# Nanobody substitutions against a Pseudomonas KfrB domain-containing protein

Target, a KfrB domain-containing protein from Pseudomonas: MKGYLPSVLMKPERSLKICVLNGSRQIEMVIDGQWVCLEVKPEAGLPRGIYQLADAKDPTQTRESAAYSSAIVHVNDRHVWQFSDDGIVKHARSLFKGEPKVGQPYDVSYEGGRGIAVDVPQQERAKHRVHTPESGLSLGR

Starting nanobody, numbered sequentially along the chain: QVQLVESGGGLVQAGGSLRLSCAASGFTLSDYSTYWYRQAPGKEREWVAAIILEVSSPEYADSVKGRFTISRDNAKNTVYLQMNSLKPEDTAVYYCYVYLGGEYWGQGTQVTVSA

Structure prediction before any mutation:
């Protein structure tokens, strides 16, 4: 029954949702009051589910400090959507210096509601220390 | 507390232009998708244009594409609809709308396009 799960509720015209299932990621839009699949892409390692982008939270509205470390769900020229503990958060695209990629985890933080510039994905920031595998031990020989 | 107030409607000849404004209060307009809808006499309310956060550029109904432009002035907390090359079929009450956990509608502004 529609209306019992927020992620399946109808949203305003031209809203997007991301449906991840069966190894694919479907980008759907409301067109004339109906969800229409616009694109089918690889799931990019995202967990199975339905992700309503219209329900995303904006960390700048609370004036609180916050930190996010999960994968990117969606990107456009204005915003970056990322998983959070209780749903999806949206960030200004301008916080990101590079090209954020769906499926990649990023560390994004806010101090007093103000976002801190994000340069590289989580893997790149850790690369210098962590992927020395025993790596870590000067495996460069 | 959330309010949307439209203005700028009026009577205009076919081929003419009007600019509608929607002043928002009680929330920051740029944090939400914002919409223009219209309702002609005897017809259902229909979507016209929107600034959608999830989408890179503004979106338009096919009937107005290329003639209407939606824009926003964040400093004035106001969204606009620039309507060019107006046709009698554009005659309607135009409504500003926002979705912020629920639906919020302005009171509407009348646009009348004479032949």
């Amino acid at each position: 029954m529609k209306g019992y799960l927020p992620s399946v509720l109808m949203k305003p015209e031209r809203s997007l949702k991301i449906c991840v299932l069966n190894g694919s990621r479907q980008i759907e839009m409301v067109i004339d009051g109906q969800w229409v699949c616009l694109e089918v892409k690889p799931e990019a390692g995202l967990p199975r589910g339905i992700y309503q982008l219209a329900d995303a939270k904006d960390p700048t509205q609370t004036r609180e400090s916050a930190a996010y470390s999960s994968a990117i769900v969606h990107v456009n020229d204005r915003h970056v959507w990322q998983f959070s503990d209780d749903g999806i958060v949206k960030h200004a695209r301008s916080l990101f210096k590079g090209e954020p990629k769906v499926g990649q985890p990023y560390d994004v933080s806010y101090e007093g509601g103000r976002g801190i510039a994000v340069d590289v994905p989580q893997q790149e920031r850790a690369k210098h220390r962590v992927h020395t595998p025993e790596s870590g031990l000067s495996l460069g020989r | 507390q959330v309010q949307l107030v439209e203005s700028g409607g009026g009577l205009v000849q076919a081929g003419g232009s009007l600019r509608l404004s929607c002043a928002a209060s009680g929330f920051t307009l740029s944090d939400y998708s914002t919409y223009w809808y219209r309702q002609a006499p005897g017809k259902e309310r229909e979507w016209v244009a929107a600034i959608i956060l999830e989408v890179s550029s503004p979106e338009y109904a096919d009937s107005v594409k290329g003639r209407f432009t939606i824009s926003r002035d964040n400093a004035k907390n106001t969204v606009y609809l620039q309507m060019n090359s107006l046709k009698p079929e554009d005659t309607a009450v135009y409504y500003c709308y926002v979705y912020l956990g629920g639906e919020y509608w302005g009171q509407g502004t009348q646009v009348t396009v004479s032949a």

All structures and binding outcomes here are computed predictions, not laboratory measurements.

## Binder positions 35 and 99

The design with phenylalanine in place of the binder's Tyr35 and asparagine in place of Tyr99 is predicted to engage the target far less strongly than the starting nanobody. Originally, Tyr35 rests against the target's Pro12 and Glu13 and hydrogen-bonds to the Glu13 backbone, while Tyr99 lies against target Lys11 and Pro12 and hydrogen-bonds to Lys11. The variant has no reliable placement on the target. Losing either the hydroxyl at 35 or the ring at 99 could be responsible.

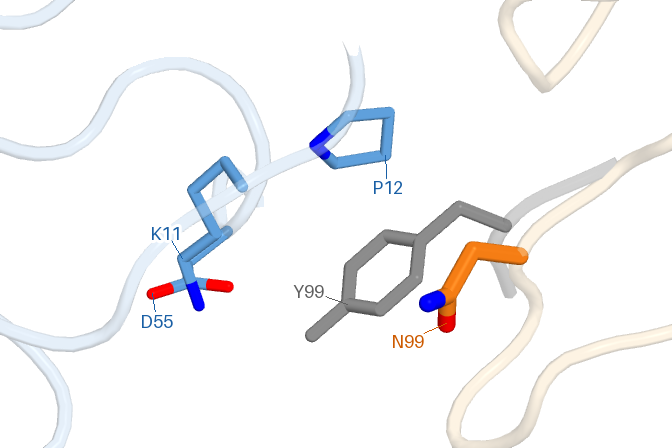
Asparagine in place of Tyr99, overlaid on the earlier pose near target Lys11, Pro12 and Asp55, with the old side chain gray, the new one orange and target residues blue. Dashes in these pictures mark polar contacts in a single prediction; the description keeps to bonds found in a majority of the models.

Consider tryptophan in place of the binder's Tyr35, which greatly improves predicted binding. The indole gives up packing against target Glu13 but keeps both the Pro12 contact and the hydrogen bond to the Glu13 backbone. Elsewhere, binder Glu54 exchanges its hydrogen bond to target Ala54 for bonds to Leu16 and His74. Tryptophan plausibly suits this site by combining a hydrogen-bond donor with a broader face for proline to lie against. This design becomes the running best.

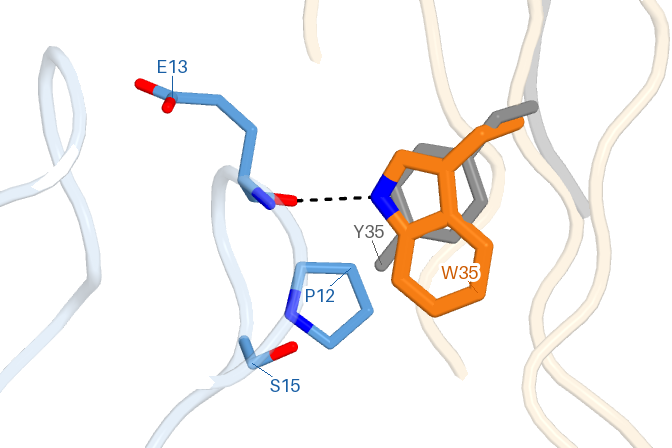
Tryptophan in place of Tyr35, beside target Pro12, Glu13 and Ser15.

With threonine in place of the binder's Trp35 and isoleucine in place of Tyr99, modelled recognition of the target is far poorer. In the running best, both rings meet target Pro12, and Tyr99 also reaches Lys11, Ala54 and Asp55. No dependable complex emerges with the shorter, branched replacements, suggesting that this patch needs at least one of the rings.

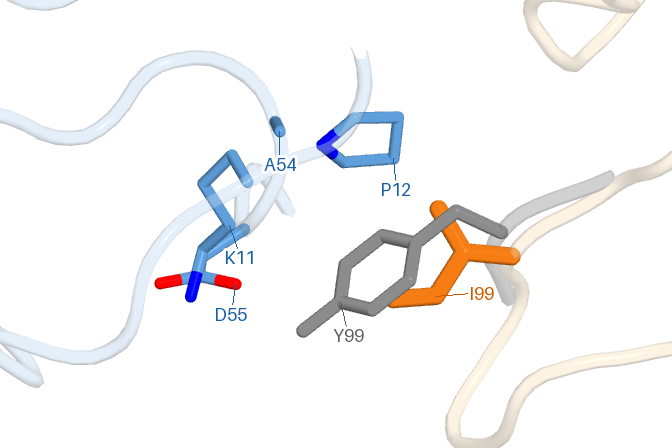
Isoleucine in place of Tyr99, overlaid on the earlier pose near target Lys11, Pro12, Ala54 and Asp55.

## The CDR2 tip and the CDR1 loop

Once tyrosine is introduced in place of the binder's Glu54, the predicted interaction weakens sharply. This CDR2 glutamate fits against the target's Leu16, Leu53 and Trp81, hydrogen-bonds to the Leu16 backbone, and uses its own backbone to bond with His74 and Asn76. The variant's position is uncertain, perhaps because a rigid ring cannot reproduce the fit of a slender chain with a polar tip.

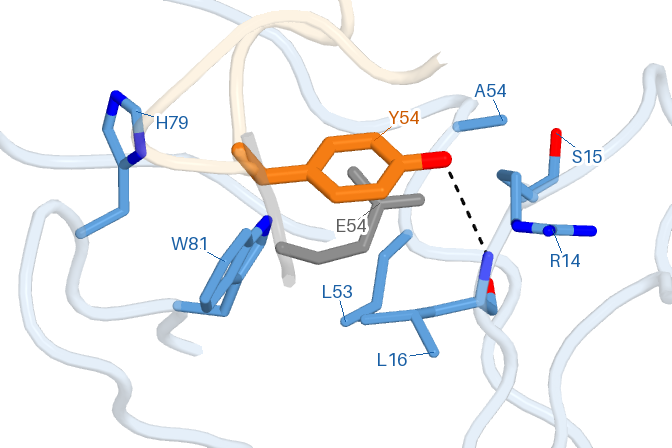
Tyrosine in place of Glu54, among target residues including Leu16, Leu53 and Trp81.

Asparagine in place of Tyr32, together with threonine in place of Glu54, is expected to leave the binder much less able to bind. Again, no convincing arrangement is found. Tyr32 only grazes target Gln61 in the running best, so the loss of the well-connected Glu54 is the likelier cause, although the pair does not isolate it.

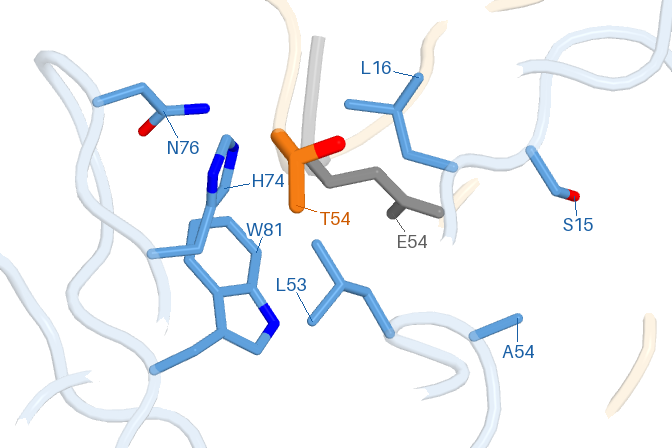
Threonine in place of Glu54, overlaid on the earlier pose near target Leu16, Leu53, Asn76 and Trp81.

The design with histidine in place of the binder's Phe27 and glutamate in place of Tyr32 is predicted to engage the target more strongly than the running best. Neither original CDR1 residue contributes much contact. Now His27 lies against target Gln61, and Glu32 forms a salt bridge with target Lys90, despite the like charge of nearby Asp58. Binder Thr28 and Asp31 gain hydrogen bonds to target Gln61 and His79, respectively, while CDR2 loses contacts with Leu16 and His74. Polar side chains seem to suit this polar surface, and both substitutions are carried forward.

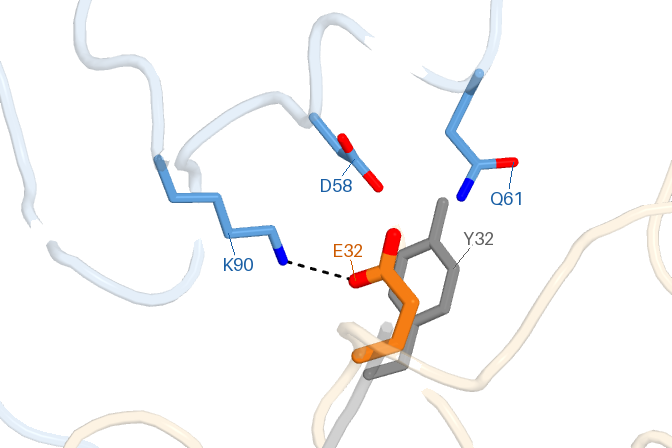
Glutamate in place of Tyr32, with target Asp58, Gln61 and Lys90.

Consider threonine in place of the binder's Asp31 with tryptophan in place of Leu53, which greatly worsens predicted binding. Thr31 removes a charge clash with target Asp58 and hydrogen-bonds to Asp58 and Gln61, but gives up the bond to His79. Binder Leu53 nestles against target His79, Trp81 and Lys90, whereas tryptophan retains only His79 of these. The indole may be too bulky to seat there, though either substitution could contribute.

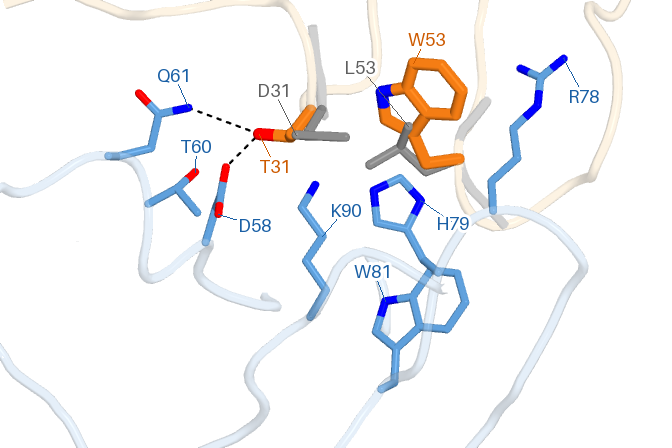
Tryptophan in place of Leu53 and threonine in place of Asp31, near target Asp58, Gln61, His79, Trp81 and Lys90.

## CDR2 and its surroundings

With leucine in place of the binder's Ile52 and proline in place of Tyr97, computed recognition is far poorer. Ile52 normally leans on target Arg14 and Tyr97 on Pro12, but this variant cannot be placed with confidence. Proline is the more suspect change, since it removes a ring and may distort the strand leading into CDR3.

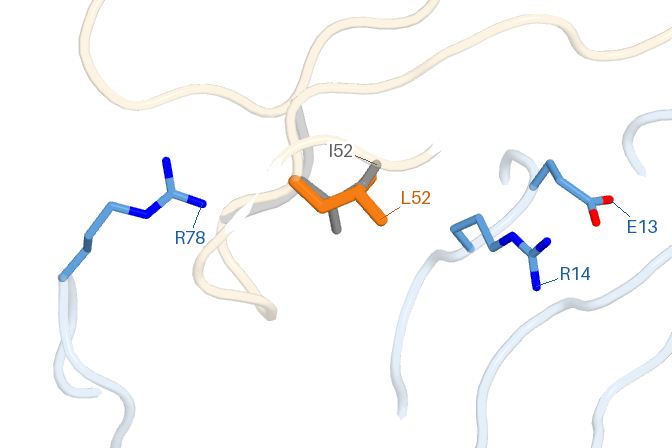
Leucine in place of Ile52, near target Glu13, Arg14 and Arg78.

Once proline is introduced in place of the binder's Glu59, the modelled interaction weakens greatly. Glutamate lies along target Arg14 and forms a salt bridge with it. The variant adopts a different pose, with Pro59 against target Leu38. The charge pair may help orient the nanobody, although proline could also disturb its backbone.

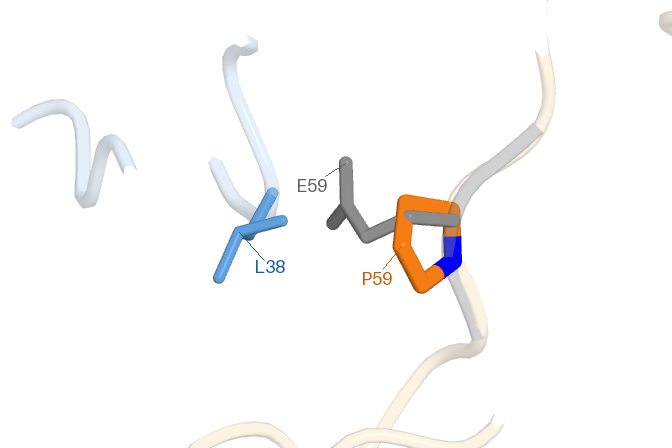
Proline in place of Glu59 beside target Leu38, with the old binder overlaid on the new pose.

Valine in place of Glu54 is predicted to leave the binder much less able to bind. It still touches target Leu16 and Trp81, but loses target Leu53 and the backbone hydrogen bond to Asn76. Binder Arg72 also comes close to the like-charged target Arg78. Together with the tyrosine and threonine designs, this suggests that the site favors glutamate's reach and flexibility over a ring or short branch.

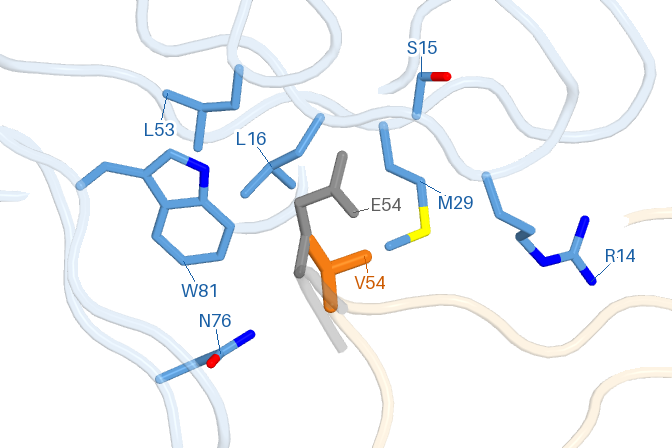
Valine in place of Glu54, among target residues including Leu16, Leu53, Asn76 and Trp81.

The design with methionine in place of the binder's Leu53 and arginine in place of Ser56 is expected to engage the target less strongly than the running best. Serine only brushes target Asp77 and Arg78, whereas arginine forms a salt bridge with Asp77. Methionine keeps target His79 and picks up Arg78, but leaves Trp81 and Lys90. The new charge pair may not compensate for that lost packing.

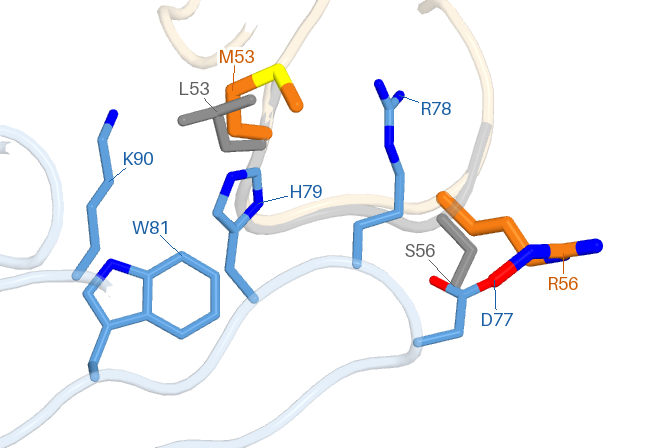
Methionine in place of Leu53 and arginine in place of Ser56, near target Asp77, Arg78, His79, Trp81 and Lys90.

## CDR1 and the neighboring loops

Consider arginine in place of the binder's His27 with tyrosine in place of Glu32, which leaves predicted binding about the same. Arg27 keeps the contact with target Gln61 and adds a hydrogen bond to it. Tyr32 makes no lasting contact, removing both the salt bridge to target Lys90 and the repulsion from Asp58. These effects may offset one another, and the salt bridge appears dispensable in this combination. The running best keeps His27 and Glu32.

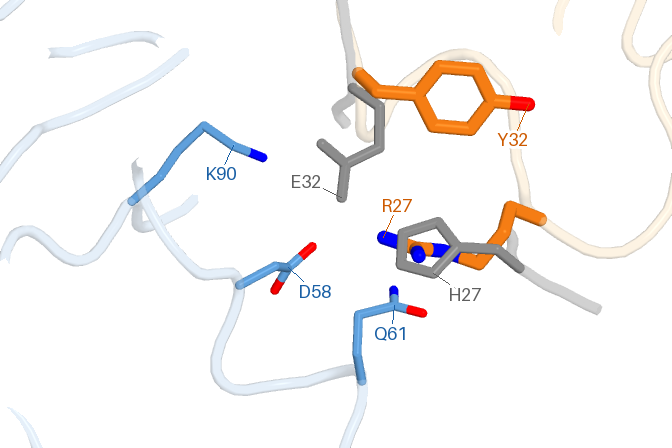
Arginine in place of His27 and tyrosine in place of Glu32, with target Asp58, Gln61 and Lys90.

With asparagine in place of the binder's Asp31 and tyrosine in place of Leu53, modelled recognition is poorer. Asn31 avoids the like charge of target Asp58 and keeps its backbone bond to Lys90, but loses the hydrogen bond to His79. Tyr53, like tryptophan and methionine, stays against target His79 while leaving Trp81 and Lys90. This recurring loss suggests a shape preference, although each of these designs carries another substitution.

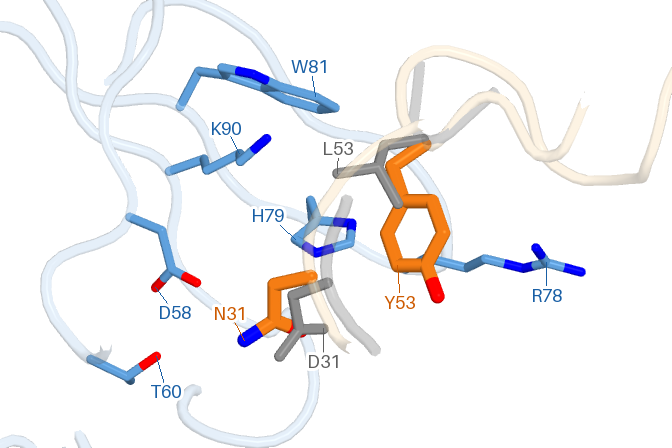
Tyrosine in place of Leu53 and asparagine in place of Asp31, near target Asp58, His79, Trp81 and Lys90.

Once isoleucine is introduced in place of the binder's Leu53 and phenylalanine in place of Tyr97, the predicted interaction strengthens. Ile53 preserves the packing with target His79, Trp81 and Lys90 and the backbone bond to Asn76. Phe97 still meets target Pro12, so the hydroxyl seems unnecessary. Binder Asp31 and Val55 settle against target His79 and Leu16, respectively, while Val55 loses a backbone bond to Arg78. These modest shifts do not clearly explain the gain, and both substitutions enter the running best.

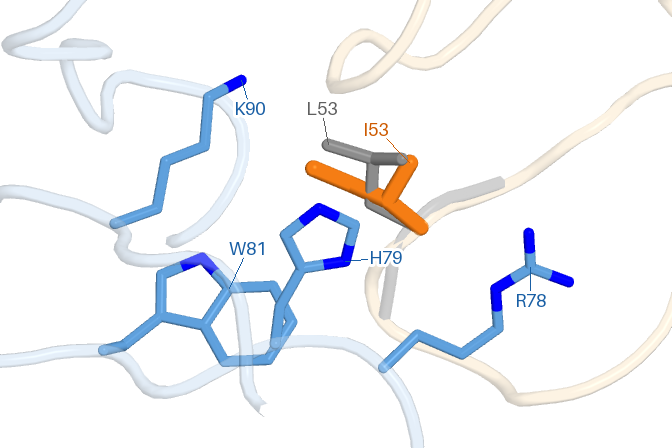
Isoleucine in place of Leu53, with target Arg78, His79, Trp81 and Lys90.

Phenylalanine in place of His27, combined with proline in place of Tyr99, is expected to leave the binder far less able to bind. Phe27 only skims target Gln61, and Pro99 retains none of tyrosine's contacts with target Lys11, Pro12, Ala54 and Asp55. Since earlier designs accommodate Phe27, the change in CDR3 is probably the larger liability.

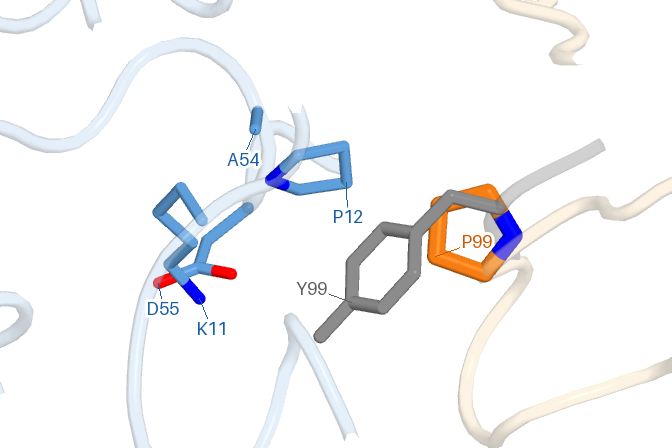
Proline in place of Tyr99, near target Lys11, Pro12, Ala54 and Asp55.

The design with alanine in place of the binder's Thr28 and leucine in place of Asp31 is predicted to engage the target less strongly than the running best. Thr28's backbone bond to target Gln61 disappears, as do Asp31's links to target His79 and Lys90, and neither replacement makes steady contact. Binder His27 also leaves Gln61. CDR2 gains contacts, but these apparently do not make up for CDR1 loosening from a polar surface.

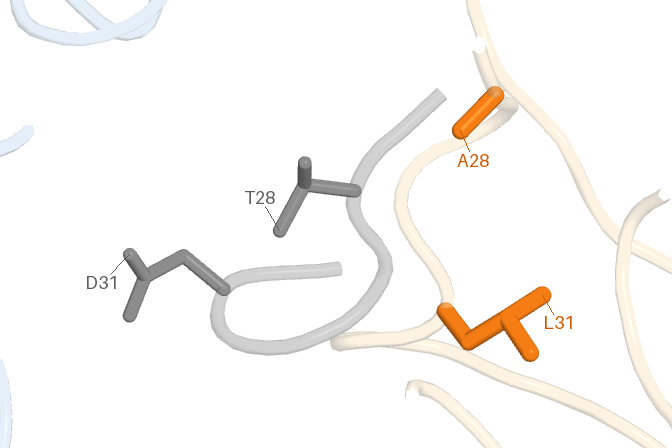
Leucine in place of Asp31 and alanine in place of Thr28, with the old binder overlaid on the new pose and no target residue close enough to draw.

## The whole interface

The best design overall carries His27, Glu32, Trp35, Ile53 and Phe97. It has a confidently modelled interface and is predicted to bind far better than the starting nanobody.

Final sequence: QVQLVESGGGLVQAGGSLRLSCAASGHTLSDESTWWYRQAPGKEREWVAAIIIEVSSPEYADSVKGRFTISRDNAKNTVYLQMNSLKPEDTAVYYCFVYLGGEYWGQGTQVTVSA

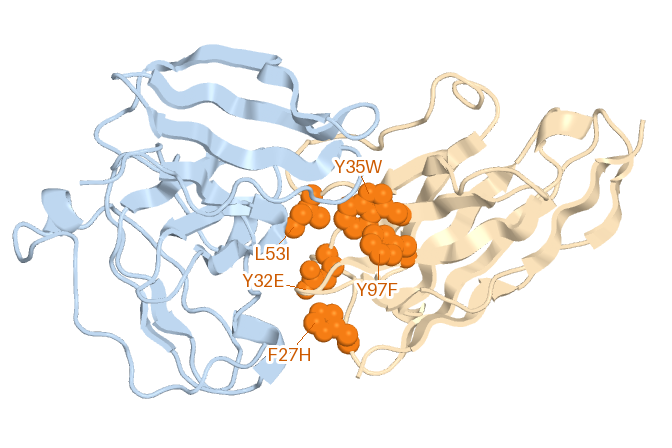
The final complex, with the target pale blue, the binder pale orange and side chains that differ from the start shown as orange spheres.

The predictions favor aromatic binder residues around target Pro12: tryptophan at 35, the only substitution that improves the design when tested alone, phenylalanine at 97, and tyrosine at 99, whose hydroxyl can reach target Lys11 and Asp55. In CDR2, they favor a compact, branched hydrophobe at 53 against target His79, Trp81 and Lys90, glutamate at 54 reaching target Leu16 and Leu53, and glutamate at 59 paired with target Arg14. In CDR1, they favor polar residues facing target Gln61, His79 and Lys90, with Thr28 and Asp31 retained and either His27 with Glu32 or Arg27 with Tyr32.

The predictions disfavor replacing the binder's Glu54 or Glu59 with the residues tried. On the less direct evidence of paired substitutions, they also disfavor removing the rings at 35 and 99, placing aromatics or methionine at 53, and introducing proline at 97 or 99. Adding a salt bridge or relieving a charge clash does not suffice in designs that also lose the packing at position 53.